# Recognition of cytochrome c556 by a minibinder

The surface covered on cytochrome c556 from Rhodobacterales consists of two helical stretches and an adjoining loop. It mixes small aliphatic side chains with glutamines, glutamates and arginines. A 92-residue minibinder meets it with two helices of its own.

Target sequence: MNRTTLAIGIALALVAGGALAHSGVKNATVLARMELMKDMGRQMKVLGRMDKGFINFDAGAVQVAVARIAVLAEKTPTLFEAPAQDPNSEALPVIWDDFSTFAQEAQALEMVTARLTIVQQIDLHPALKQLGAACKSCHGRFRK

Starting binder: DDDDDADVPGESAEDKLNRKVARTYLYNLNQLQEKMKKEKAAGDTAGYAKTRKAFLELVESAKKFLKDSVKDPKSPRLKRLVKKLTAIVDAA

All structures and outcomes here come from computation, not experiment. Each step mutates the incumbent, the best design so far, and is compared with it.

## 1. D5N

In silico, D5N should leave affinity about the same. The binder's loop residue Asp5 only grazes target Glu74, whereas Asn5 hydrogen-bonds to target Glu110. A bond from an exposed loop may be worth little, and the starting design remains the incumbent.

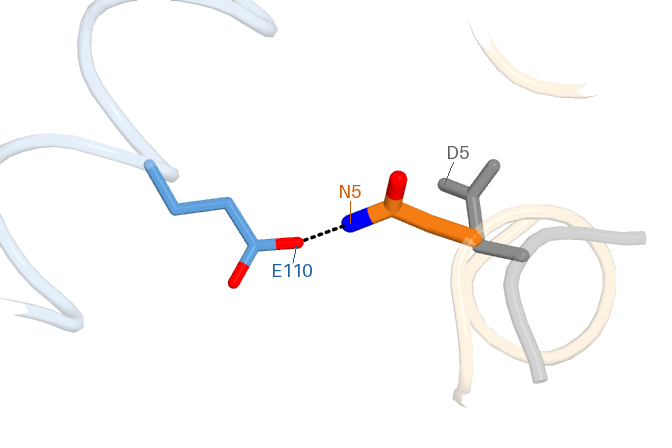
D5N beside target Glu110, with the old side chain gray, the new one orange and target residues blue. Here and below, any dashes link polar atoms that lie close in one sampled model; only those that persist from model to model count as bonds in the text.

## 2. V21E + A54Q

The predicted affinity of V21E + A54Q is severely compromised. In the incumbent, binder Val21 on helix 1 rests against target Val64 and Ala67, and Ala54 on helix 2 touches target Gln120. The variant cannot be placed reliably, so its contacts are unknown. Burying a carboxylate against nonpolar groups is a plausible cause, though Gln54 may contribute.

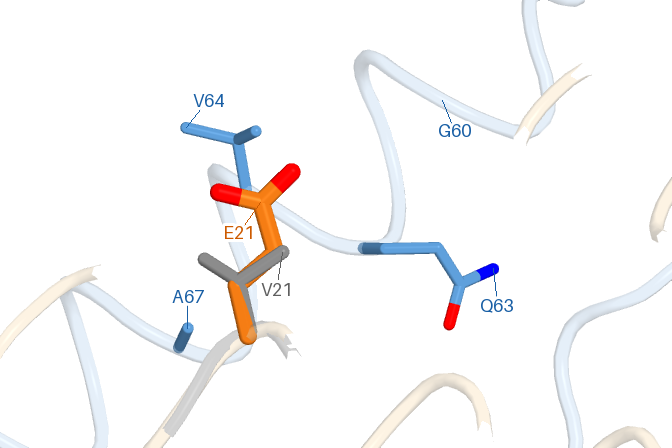
V21E, laid onto the earlier design's pose, with target Gly60, Gln63, Val64 and Ala67.

## 3. K16Y + V21D

Built from the incumbent, K16Y + V21D is predicted to be much the weaker binder. Again no trustworthy complex emerges. Tyrosine cannot reproduce the salt bridge from binder Lys16 to target Glu74, and aspartate brings charge to the nonpolar site of Val21. The recurrence casts suspicion on acids at position 21, although neither is tested alone.

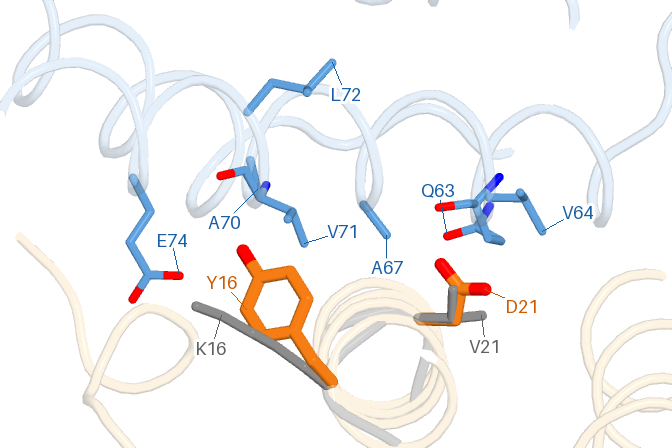
K16Y + V21D, laid onto the earlier design's pose, with target Val64, Ala67, Val71, Glu74 and their neighbours.

## 4. A54L

Introduced into the incumbent, A54L produces a large gain in predicted binding. Binder residue 54 lies against target Gln120 both before and after. Leucine presumably fills space that a methyl group leaves open, covering more of the glutamine's aliphatic stem. This variant becomes the incumbent.

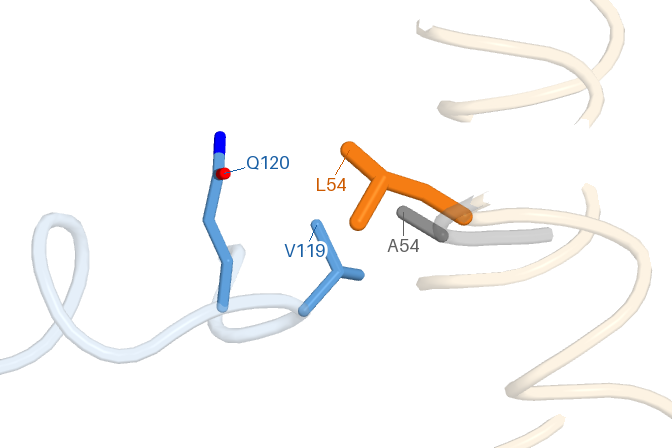
A54L with target Val119 and Gln120.

## 5. K38A

In modelled binding, the K38A variant is essentially unchanged. Neither lysine nor alanine at this position on binder helix 1 keeps lasting contact with the target, which probably explains the indifference. Lys38 stays.

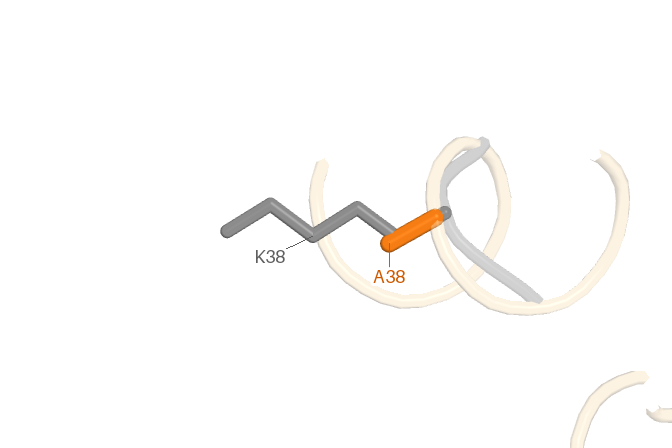
K38A, with no target residue near enough to draw.

## 6. L54M + L58F

In silico, L54M + L58F should not appreciably alter affinity. Binder Met54 retains the contact with target Gln120. Nearby on helix 2, Leu58 merely brushes target Ala59, Gln63 and Val119, while Phe58 settles against target Phe57, Ala59 and Val119. Binder Gln31 also reaches target Thr117. The extra packing brings no net benefit, and the incumbent stands.

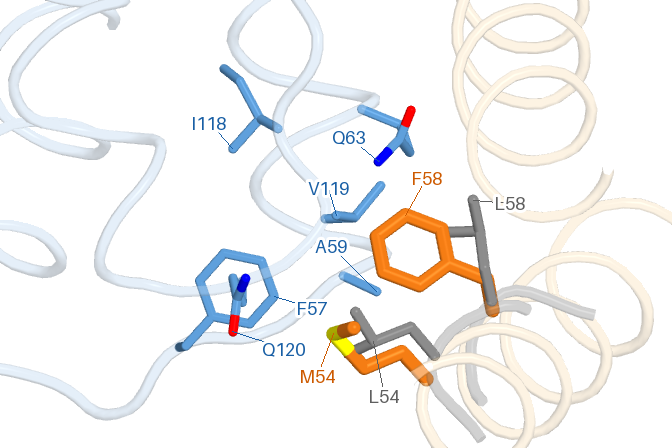
L54M + L58F with target Phe57, Ala59, Val119, Gln120 and their neighbours.

## 7. L17F + L54A

Computed affinity for L17F + L54A is sharply reduced. On binder helix 1, Phe17 meets target Ala67 and Arg68 as Leu17 does, but Ala54 scarcely reaches target Val119 and Gln120. Binder Leu58 gains target Gln63, while binder Lys16, Val21 and Arg23 lose their packing against target Val71, Val64 and Ala114, respectively. Undoing step 4 could account for the decline, so the effect of Phe17 is unresolved.

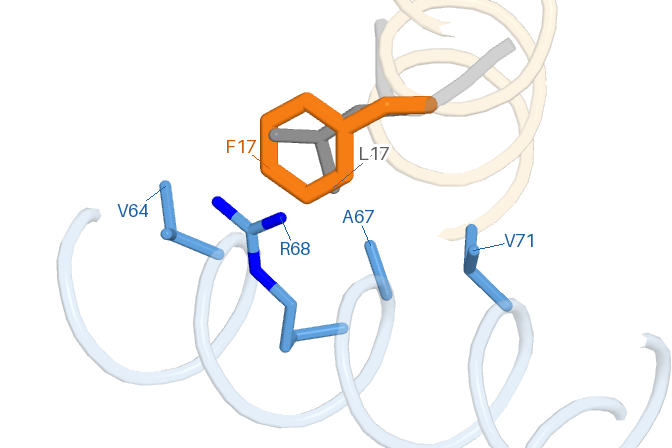
L17F with target Val64, Ala67, Arg68 and Val71.

## 8. K16R + K20Q

The K16R + K20Q variant is expected to bind about as strongly as the incumbent. Binder Arg16 preserves the lysine's contact with target Val71 and its salt bridge to Glu74. One helical turn along, Gln20 gives up the bridges from Lys20 to target Glu74 and Glu110, but keeps Ala67 and Val71 and adds Ala70. Binder Arg23, Tyr27 and Asn28 also shed contacts. The charge at position 20 appears dispensable here, but neither mutation is kept.

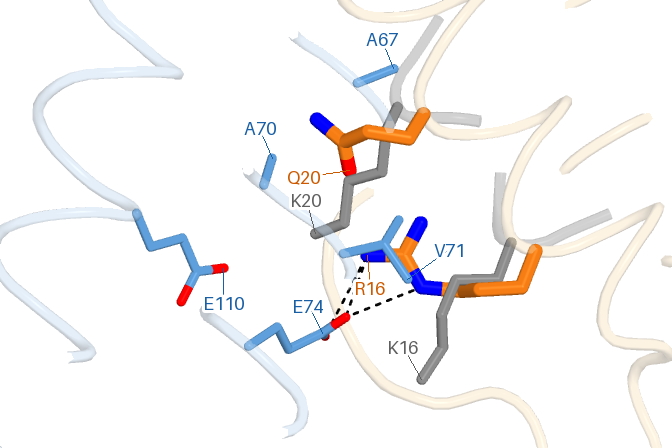
K16R + K20Q with target Ala67, Ala70, Val71, Glu74 and Glu110.

## 9. D5S + L17S

Applied to the incumbent, D5S + L17S produces a large loss in predicted binding. Binder Asp5, which in this incumbent lies near the like-charged target Glu110, becomes a serine without persistent contacts. Ser17 abandons target Ala67 and Arg68 and only skims Val71, which binder Lys16 no longer covers. Since position 5 tolerates change in step 1, the loss of leucine's hydrophobic bulk is the likelier cause.

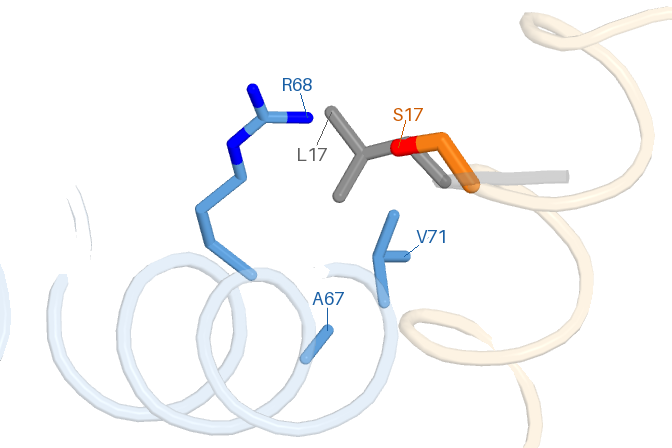
L17S with target Ala67, Arg68 and Val71.

## 10. D5N + K20V

As for predicted binding, D5N + K20V is on a par with the incumbent. Binder Asn5 removes the charge near target Glu110, this time without a lasting hydrogen bond. Val20 forfeits the lysine's salt bridges yet still covers target Ala67 and Val71, while binder Lys16, Arg23 and Asn28 lose contacts. As in step 8, nonpolar contact may suffice at position 20. The incumbent is retained.

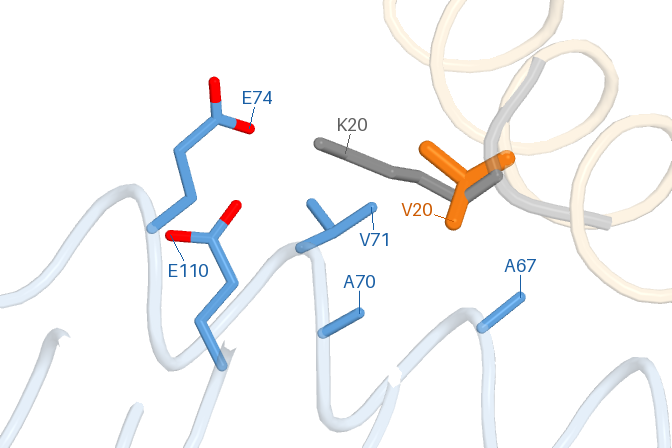
K20V with target Ala67, Ala70, Val71, Glu74 and Glu110.

## 11. D5K

In silico, D5K should make little difference to affinity. Reversing the binder's charge removes the potential repulsion from target Glu110, but Lys5 makes only glancing contact with target Glu74. The loop seems too loosely engaged to exploit the charge, and Asp5 stays.

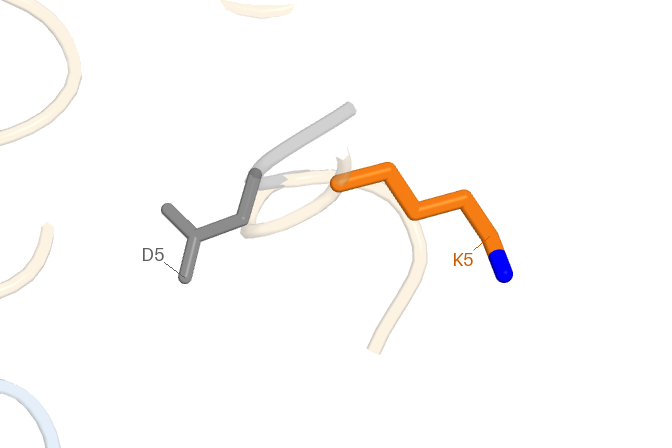
D5K, with no target residue close enough to show.

## 12. K16E + L54F

The predicted affinity of K16E + L54F is compromised. Binder Glu16 still touches target Val71 and finds a salt bridge to Lys75, but now confronts Glu74 with a like charge. Phe54 keeps the contact with target Gln120. Either electrostatic repulsion or a poorly fitting ring could be responsible, and Lys16 and Leu54 remain.

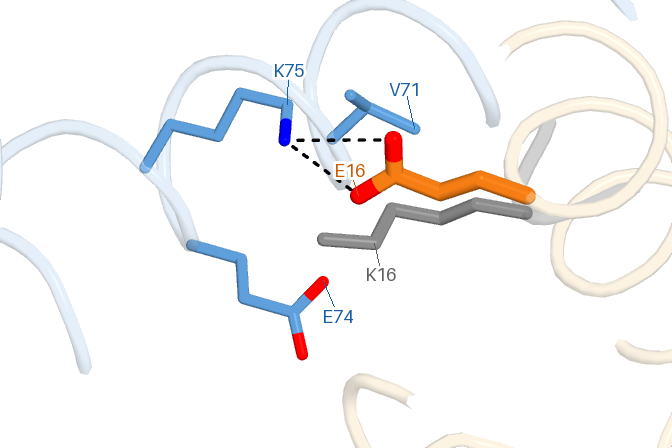
K16E with target Val71, Glu74 and Lys75.

## 13. D7S + T24G

Built from the incumbent, D7S + T24G is predicted to be the stronger binder. In the binder's loop, Ser7 removes a negative charge near target Glu74. On helix 1, Thr24 rests against target Val66, whereas Gly24 just brushes Gln63. Binder Val21 gains contact with Gln63, and binder Asn28 trades its hydrogen bond to Gln63 for one to the backbone of target Leu116.

Glycine usually destabilizes a helix, but here it may let the surfaces fit more closely. Relief of repulsion may also help, and the two effects cannot be separated. Both mutations enter the incumbent.

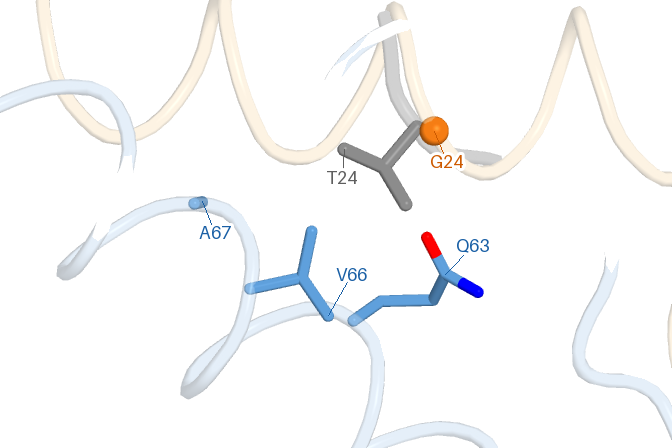
T24G with target Gln63, Val66 and Ala67.

## 14. F65W

Introduced into the incumbent, F65W produces no net change in predicted binding. Neither ring on binder helix 2 engages the target consistently. Binder Val21 loses its contact with target Gln63 at no evident cost, and Phe65 is retained.

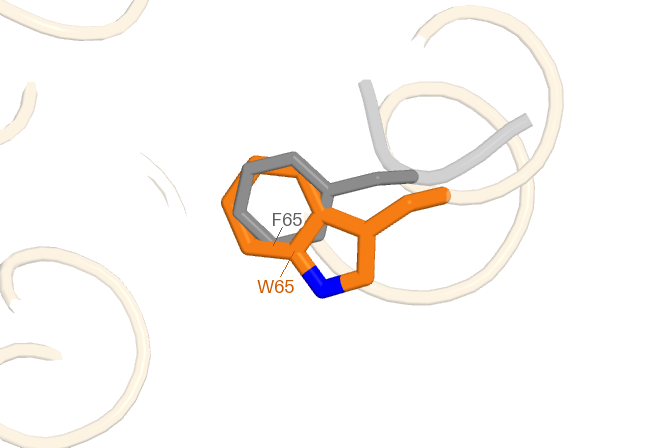
F65W, with no target residue within drawing range.

## 15. K20N + Y27I

In modelled binding, the K20N + Y27I variant is impaired. Binder Asn20 keeps only target Ala67, losing Ala70 and the salt bridges. Further along helix 1, Ile27 touches target Ala114 in place of the tyrosine's partners, Arg115 and Leu116. Binder Arg19 takes over target Glu74 from Lys16 and Gln31 gains target Thr117, but Arg23 loses Ala114 and Asn28 loses its bond to Leu116.

Earlier variants tolerate an uncharged position 20, so reduced packing there or at position 27 is the likelier explanation. The incumbent stands.

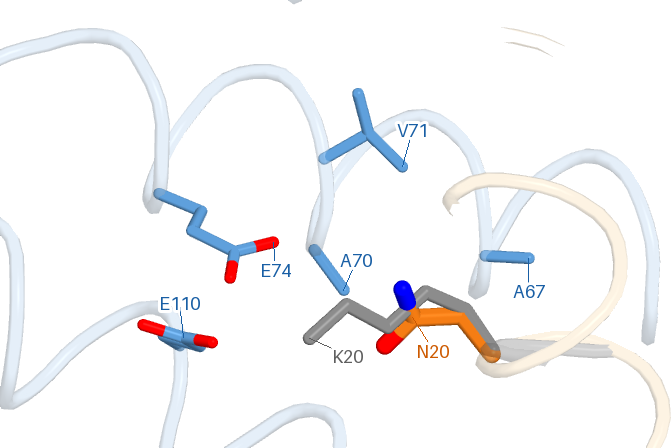
K20N with target Ala67, Ala70, Val71, Glu74 and Glu110.

## 16. S7V

In silico, S7V should leave affinity much as it is. Binder Ser7 only grazes target Glu74, and Val7 has no stable partner. Binder Val21 again slips from target Gln63. The serine hydroxyl appears unimportant, though Ser7 stays.

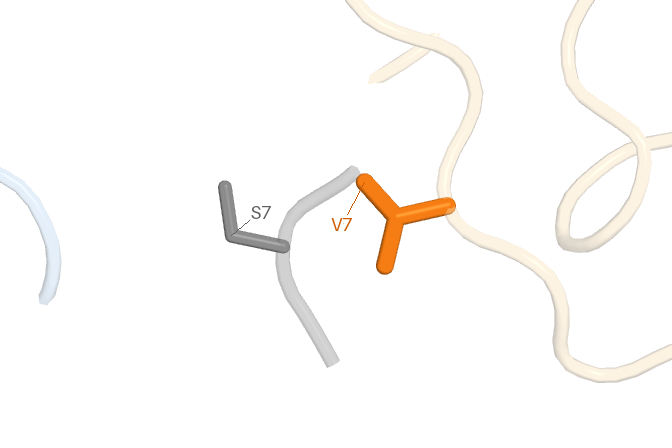
S7V, with the old binder laid onto the new pose and no target residue near enough to draw.

## What the target asks of a binder

The best design is that of step 13, carrying D7S + T24G + A54L. Its predicted binding is far better than that of the starting design, and its interface is modelled with confidence.

Final binder: DDDDDASVPGESAEDKLNRKVARGYLYNLNQLQEKMKKEKAAGDTAGYAKTRKLFLELVESAKKFLKDSVKDPKSPRLKRLVKKLTAIVDAA

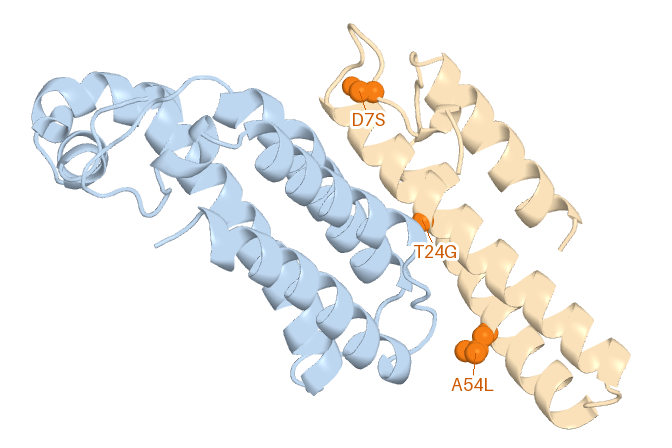
The final complex, with the target pale blue, the binder pale orange and side chains that differ from the start as orange spheres.

The predictions favor hydrophobic side chains at binder positions 17 and 21, over target Val64, Ala67 and Arg68. The best-supported preference is leucine over alanine at position 54, against target Gln120, and methionine serves there alongside Phe58. Lysine or arginine suits position 16, facing target Glu74, while position 20 seems to need packing more than charge.

The favored design pairs Gly24 with an uncharged residue 7. It keeps binder Tyr27 against target Arg115 and Leu116, and binder Asn28 bonded to the backbone of target Leu116 and Ile118. Binder Arg23, Tyr25, Leu32 and Ser61 complete the interface but are untested.

On evidence from paired mutations, the predictions disfavor acids at positions 16 and 21, serine at 17, and Asn20 combined with Ile27. The changes tried at positions 5, 38 and 65 offer no predicted gain.